Q: The problem at this site is mostly one of charge and shape. A small binder must settle onto arginines and lysines, a serine-rich loop and a few aromatic rings, so it needs acids for the positive charge and flat or greasy groups for the rings. The target is a C40 family peptidase/lipoprotein from Pasteurellaceae, and the binder is a 72-residue minibinder. These are the starting sequences.
Target: MQNTMIKFLSHLGKMVSFCLIFSLLTLYSHNAMASLSTKAATPSQLAKSNKSSHINASQKVLNVYRQWAGTRYRLGGTSKAGIDCSAFVKTTMSAAFNVHLPRSTAEQRYSGRAIAKSELRPGDLVFFRKNHHVGVYVGGGKFVHAGSSTGVTIASLSDRYWAKTYTQSRRVL
Starting binder: MSRAGYTFENAYYRLEESFYLKIGEIDEETERRMREFARRWVGGRDPEEFERNADRFVAELIREYRERKARQ

In silico complex, binder last:
């Protein structure tokens, strides 16, 4: 039974991988042809596309968060045994978006471009405590982070502590 | 690269976060004591030892804060 299951899963993996590659090629060609046939998106089409992409980005971040929720904080940590704020952000952005950030908060604070708090979109980085703490925005005024005392959790930008210690935001997408 | 030990800022903010989330404010006496504690842990020291001592210290600070406020 186990050897049959292993062989089945191996074949299924190959089939799924092959289908995904073929599907991507088909979708790429179709999308390219559709793009060539349209001159520009209307403002309404751009607005709908932007809303859909924000929902998708939020779900991607939250999917990673659910795998890590409750992981304790550990300075220098990079694993489920304990993780720090910048390692969690690095792990999240890699898994959710294939974006590869520097390991430290000190380096992440310069990543991408600065944006206003009012311009936040899911996937943006939010910094606190004079750039000594970092999280990932998920929409609705909320962000995910590895809190120094809470571990990996969701917090609100309107929470008095996080509002008081807010420093800046960065867009890396 | 991950840091080998605590900086003053990392140590202080670790204490500040855990106290504030329980109490909702930080008075001058509490802040002074947290800064003093954090200063003793700067550089090279074992993070696990820091965390054990930090937990005990913050619990003491919370108890003392509540006792101070109960007497006012």
What does the interface look like before anything changes?

A: Everything here, structures and outcomes alike, is computed; none of it has been measured. In the starting model, helix 1 of the binder does most of the work. Its E17 forms a salt bridge with target R129 and hydrogen-bonds to the loop at S148 and S149. Y13 lies on R129 and H132, E9 on H132, and R14 on S148. E16 hydrogen-bonds to Y161, and Y20 covers R160 and Y161. Away from that helix, Y6 rests on L75, and E48 on helix 3 pairs with R74.

Q: Y20 sits on helix 1. If I introduce Y20->F, does predicted binding go down?

A: No, it goes up, by a plain margin. Y20 packs against target R160 and Y161; F20 keeps both and adds K164. Elsewhere, binder E48 also picks up a salt bridge with R72. A likely reason is that the ring does the useful work here and the hydroxyl adds little. F20 joins the parent sequence.

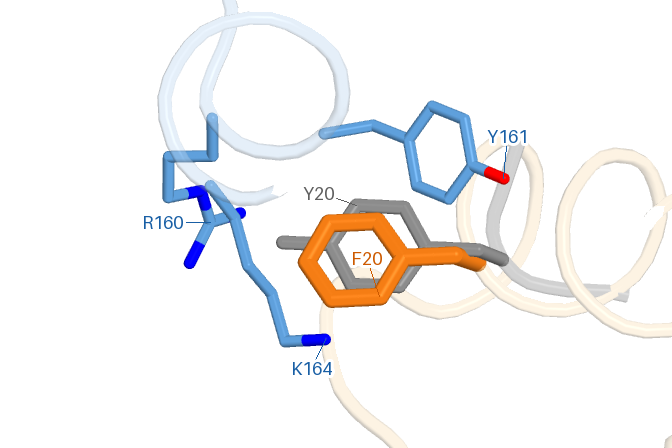
Close-up of Y20->F, with the old side chain in gray, the new one in orange and target residues R160, Y161 and K164 in blue. The close-ups each come from a single predicted structure, whose polar contacts are dashed; a bond that most other predictions lack is treated as absent in the text.

Q: Next, E17 on the same helix. Is the predicted binding of the binder to the target lower or higher after E17->D?

A: Lower, by a wide margin. In the parent, E17 pairs with target R129, hydrogen-bonds to S148 and S149, and touches G147, Y161 and W162. With D17 the model no longer places the binder reliably, so there are no new contacts to read. Aspartate has the same charge but is shorter, and may not serve the arginine and the loop together. The parent keeps E17.

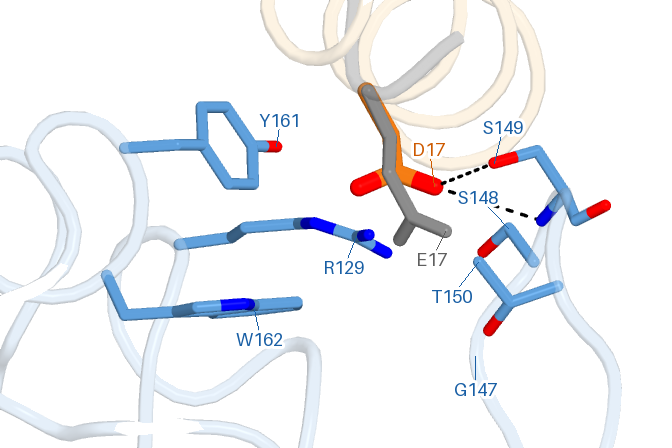
Close-up of E17->D with target residues R129, G147, S148, S149, T150, Y161 and W162.

Q: Please excuse the basic question, but what does the triple variant Y13->D, F20->Y and N53->D do to predicted affinity for the target?

A: It reduces it, plainly. D13 gains a salt bridge with target R129 but gives up Y13's contact with H132. Y20 still covers R160, Y161 and K164, and position 53, on helix 3, has no steady contact either way. Binder N10 newly touches L75. Losing the ring at 13 may cost more than the new charge pair returns, but the three mutations came together, so none can be blamed alone. The parent sequence stands.

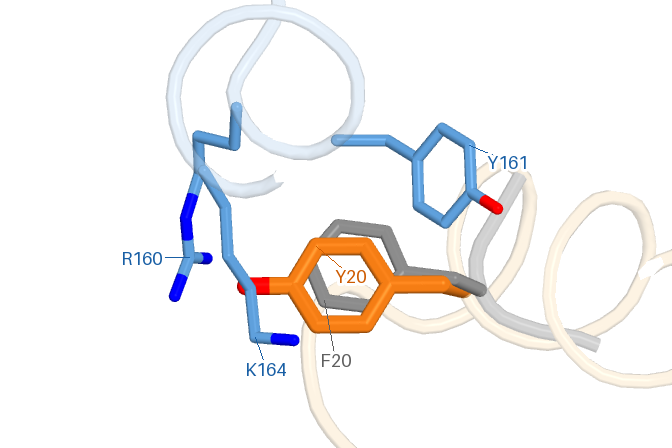
Close-up of F20->Y with target residues R160, Y161 and K164.

Q: Identify the impact of L21->K, on helix 1, on the predicted binding strength of this binder.

A: Predicted binding strength decreases, and greatly. L21 only grazes target S149, T150 and Y161, yet with K21 the modelled complex loses any dependable arrangement. One plausible reason is that lysine brings another positive charge to a surface already rich in them. L21 stays.

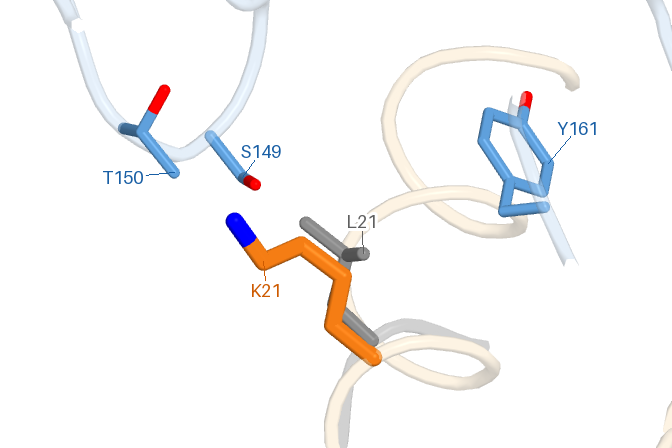
Close-up of L21->K with target residues S149, T150 and Y161.

Q: Back to position 17: if I introduce E17->S, does predicted binding go down?

A: Yes, it drops a long way. The parent's E17 has its salt bridge with target R129 and its hydrogen bonds to S148 and S149; the S17 variant has no trustworthy pose. Serine is small and uncharged, so it cannot form that salt bridge, which probably matters here. The mutation is not kept.

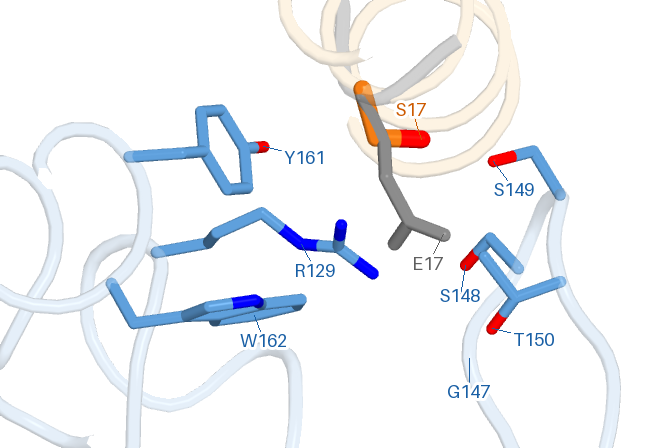
Close-up of E17->S, laid onto the parent's pose, with target residues R129, G147, S148, S149, T150, Y161 and W162.

Q: Is predicted binding lower or higher after E9->Q, E16->A and F20->Q together, all on helix 1?

A: Lower, by a large amount. In the parent, E9 touches target H132, E16 hydrogen-bonds to Y161 and pairs with K164, and F20 covers R160, Y161 and K164. The variant's interface cannot be modelled with confidence. Two acids and an aromatic ring vanish at once, a plausible cause as a set, but the result cannot be divided among them. The parent is unchanged.

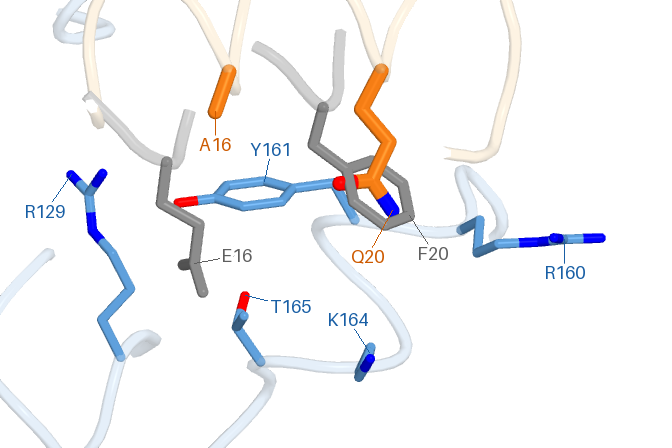
Close-up of F20->Q and E16->A with target residues R129, R160, Y161, K164 and T165.

Q: What does Y13->R do to predicted affinity for the target?

A: It reduces it severely. Y13 lies against target R129 and H132, and the R13 variant yields no reliable placement. Arginine swaps an aromatic ring for a positive charge close to R129, where repulsion is a reasonable suspicion. Y13 remains in the parent.

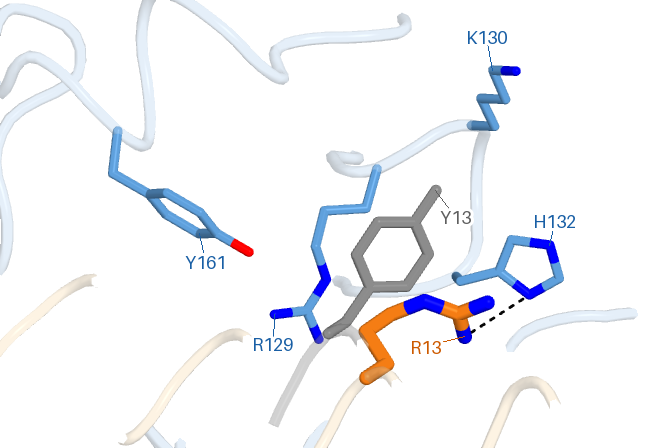
Close-up of Y13->R with target residues R129, K130, H132 and Y161.

Q: Identify the impact of E16->L on the predicted binding strength.

A: Predicted binding strength decreases sharply. E16 hydrogen-bonds to target Y161 and forms a salt bridge with K164. Leucine can do neither, and the model finds no settled interface for the variant. Since this is a single mutation, it does point to E16 itself: a polar, acidic group seems to be needed. E16 stays.

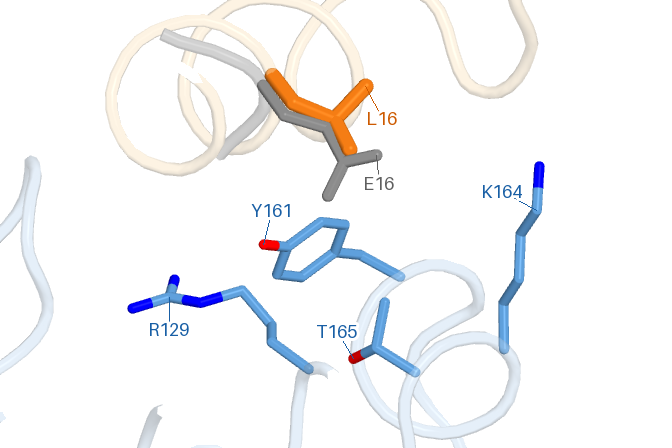
Close-up of E16->L with target residues R129, Y161, K164 and T165.

Q: Over on helix 3, if I introduce E48->D, does predicted binding go down?

A: No, it goes up, and by a lot. D48 keeps the salt bridges with target R72 and R74, though it loses E48's packing on R74; neighboring P47 now touches R74 instead. The shorter acid may let that neighbor in, but such modest changes in contact do not fully explain so large a gain. D48 enters the parent sequence.

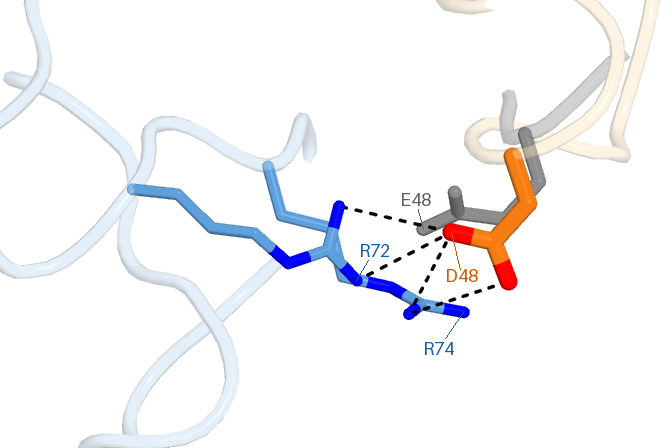
Close-up of E48->D with target residues R72 and R74.

Q: With D48 in place, is predicted binding lower or higher after E17->D?

A: Lower again, and by a wide margin. E17 makes the same contacts with target R129, the serine loop, Y161 and W162 as before, and D17 again leaves no dependable pose. The shorter acid still looks unable to stand in for glutamate, even in the improved parent. E17 is retained.

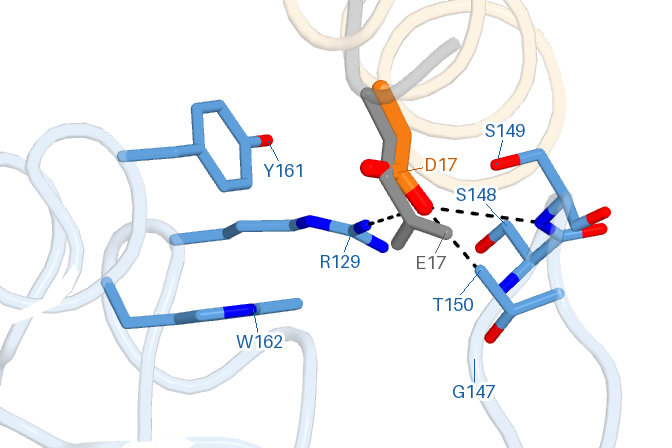
Close-up of E17->D in the D48 parent, with target residues R129, G147, S148, S149, T150, Y161 and W162.

Q: What do A4->P, S18->A and P47->A do together to predicted affinity? They sit in the leading loop, helix 1 and helix 3.

A: They raise it, plainly. A4 has no steady contact, whereas P4 rests on target L75 and G76. A18 grazes S149 just as S18 did, and A47 still touches R74. The extra nonpolar contact from P4 is the visible gain, but no variant separates the three. All of them join the parent.

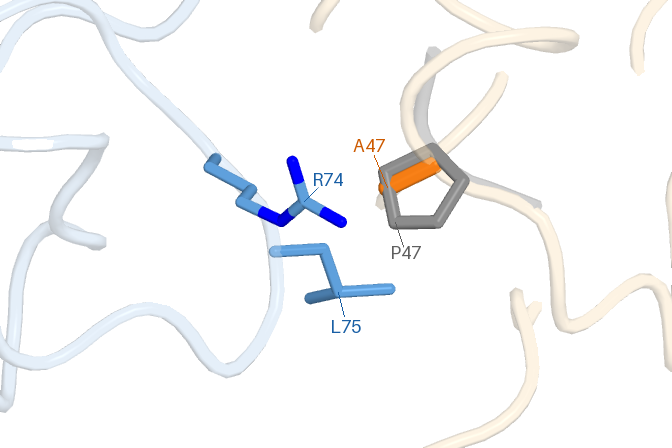
Close-up of P47->A with target residues R74 and L75.

Q: Identify the impact of E9->W, on helix 1, on the predicted binding strength.

A: Predicted binding strength is essentially unaffected. E9 and W9 both pack against target H132, so the larger aromatic ring seems to offer no net advantage over the acid. The parent keeps E9.

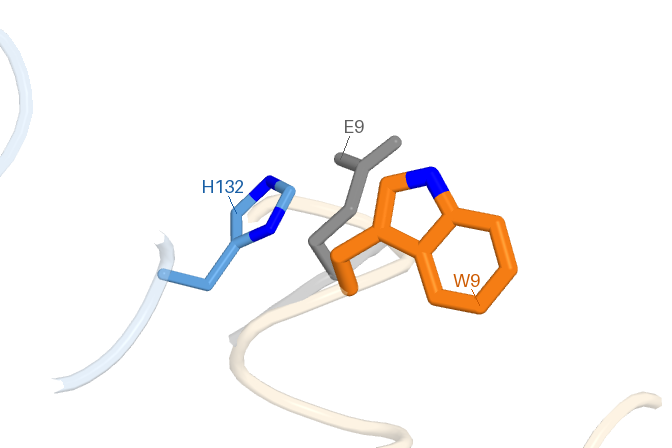
Close-up of E9->W with target residue H132.

Q: If I introduce F20->Y on its own, does predicted binding go down?

A: Yes, it drops, plainly. Y20 still covers target R160 and Y161 but loses K164. Binder N10 lets go of L75 and A47 of R74, while R3 moves onto R74. This single mutation reverses the first one, and again the added hydroxyl seems unwelcome. F20 stays.

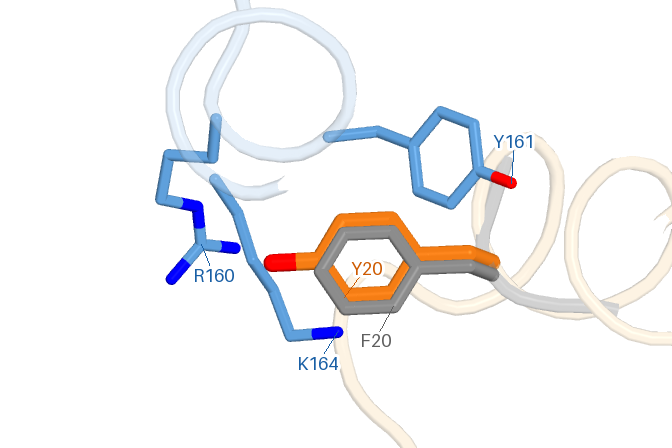
Close-up of F20->Y with target residues R160, Y161 and K164.

Q: Is predicted binding lower or higher after N10->S, R14->M and A47->E?

A: Lower, by a large amount, even though E47 forms a salt bridge with target R74 and binder E51 gains one with R72. S10 still touches L75. M14 keeps S148 but loses R14's hydrogen bond to that residue's backbone and its contact with S149, and P4 leaves G76. The lost hydrogen bond may contribute, but the contacts do not account for the size of the fall, and the mutations are not separated. None is kept.

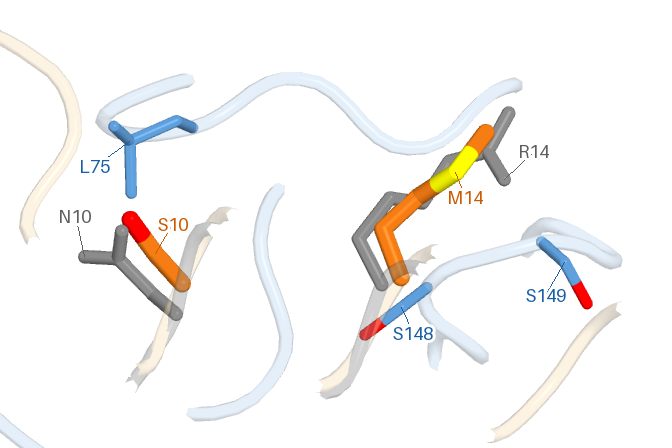
Close-up of R14->M and N10->S with target residues L75, S148 and S149.

Q: What does D48->N do to predicted affinity for the target?

A: It leaves it about the same. D48's salt bridges with target R72 and R74 give way to a hydrogen bond from N48 to R74, and binder E51 now touches R74. That polar contact may make up for the missing charge. With no gain, D48 stays.

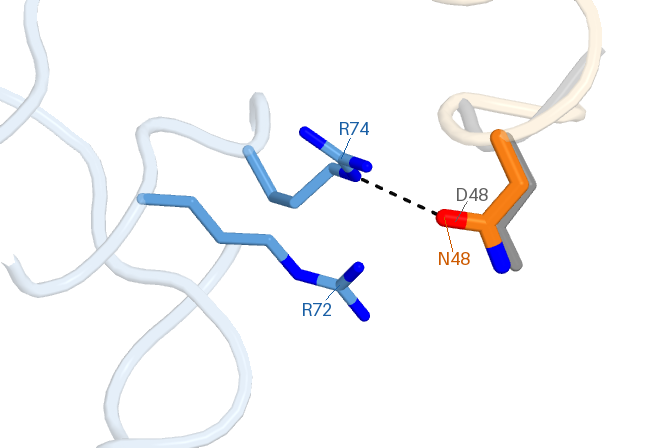
Close-up of D48->N with target residues R72 and R74.

Q: Identify the impact of R14->S, A18->S and D48->E on the predicted binding strength.

A: Predicted binding strength decreases greatly. The parent's R14 hydrogen-bonds to the backbone of target S148, A18 grazes S149, and D48 pairs with R72 and R74. The variant has no confident arrangement to compare. Serine is too short to replace arginine's reach, a possible factor, but the blame cannot be shared out. The parent is unchanged.

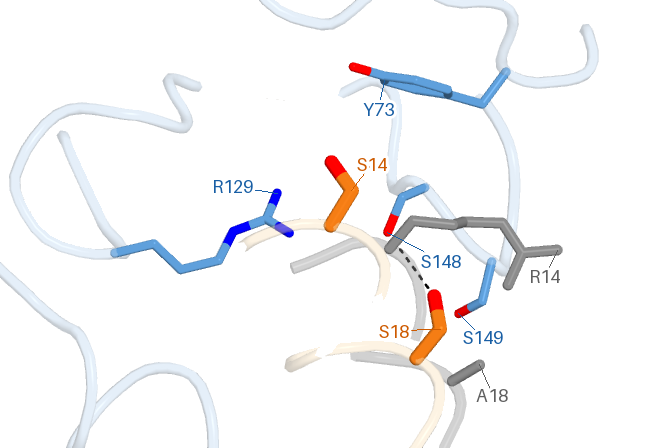
Close-up of R14->S and A18->S with target residues Y73, R129, S148 and S149.

Q: If I introduce R14->E alone, does predicted binding go down?

A: Yes, it drops, plainly. E14 still touches target S148 but loses the hydrogen bond to its backbone and the contact with S149. N10 and A47 also lose their contacts with L75 and R74. R3 reaches R74 and the backbone of L75, and E17 adds a hydrogen bond to S148, yet these gains do not compensate. Arginine's hydrogen bond to the loop is probably worth keeping. R14 stays.

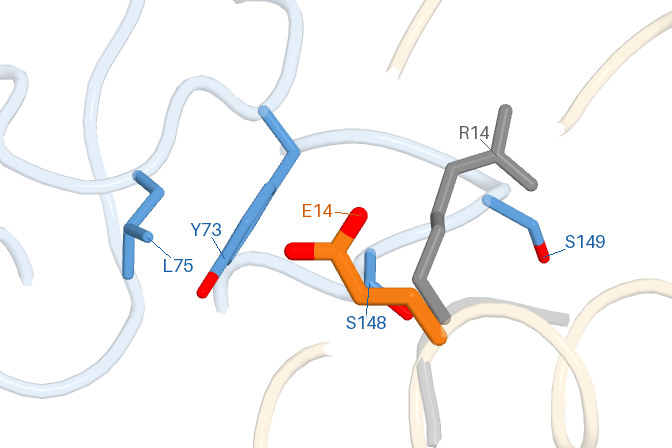
Close-up of R14->E with target residues Y73, L75, S148 and S149.

Q: Which design comes out best, then?

A: The parent carrying Y20->F, E48->D, A4->P, S18->A and P47->A, predicted to bind far better than the start. One blemish remains in its model: binder R3 sits near target R74, like charge beside like.
Best design: MSRPGYTFENAYYRLEEAFFLKIGEIDEETERRMREFARRWVGGRDADEFERNADRFVAELIREYRERKARQ

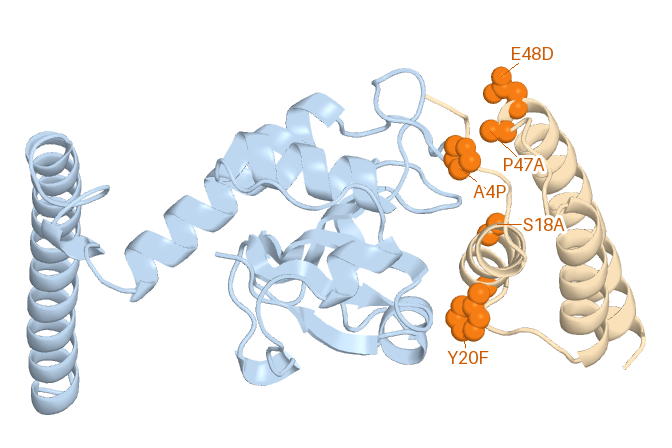
The whole complex, with the target in pale blue, the binder in pale orange and the side chains that differ from the start as orange spheres.

Q: So what does this target want from a binder?

A: The predictions favor a helix 1 that keeps glutamate at 17, where neither aspartate nor serine substitutes, to engage R129 and the serine loop. They favor an acid at 16 for Y161 and K164, not leucine. At 20 they prefer phenylalanine to tyrosine, over R160 and Y161. At 13 a tyrosine against R129 and H132 looks best: arginine fares badly alone, and aspartate did poorly in company. Arginine at 14 suits the loop better than glutamate, with methionine and serine tested only in mixed variants. Leucine at 21 should not become lysine.

Position 9 is tolerant, accepting glutamate or tryptophan beside H132. At 48, a short polar side chain facing R72 and R74 is favored; aspartate beats glutamate, but asparagine does about as well, so the charge itself may not be essential. Proline at 4 near L75 and G76 is promising but untested alone. Above all, avoid adding positive charge near the target's arginines and lysines, and do not assume that an extra salt bridge will make up for a lost fit.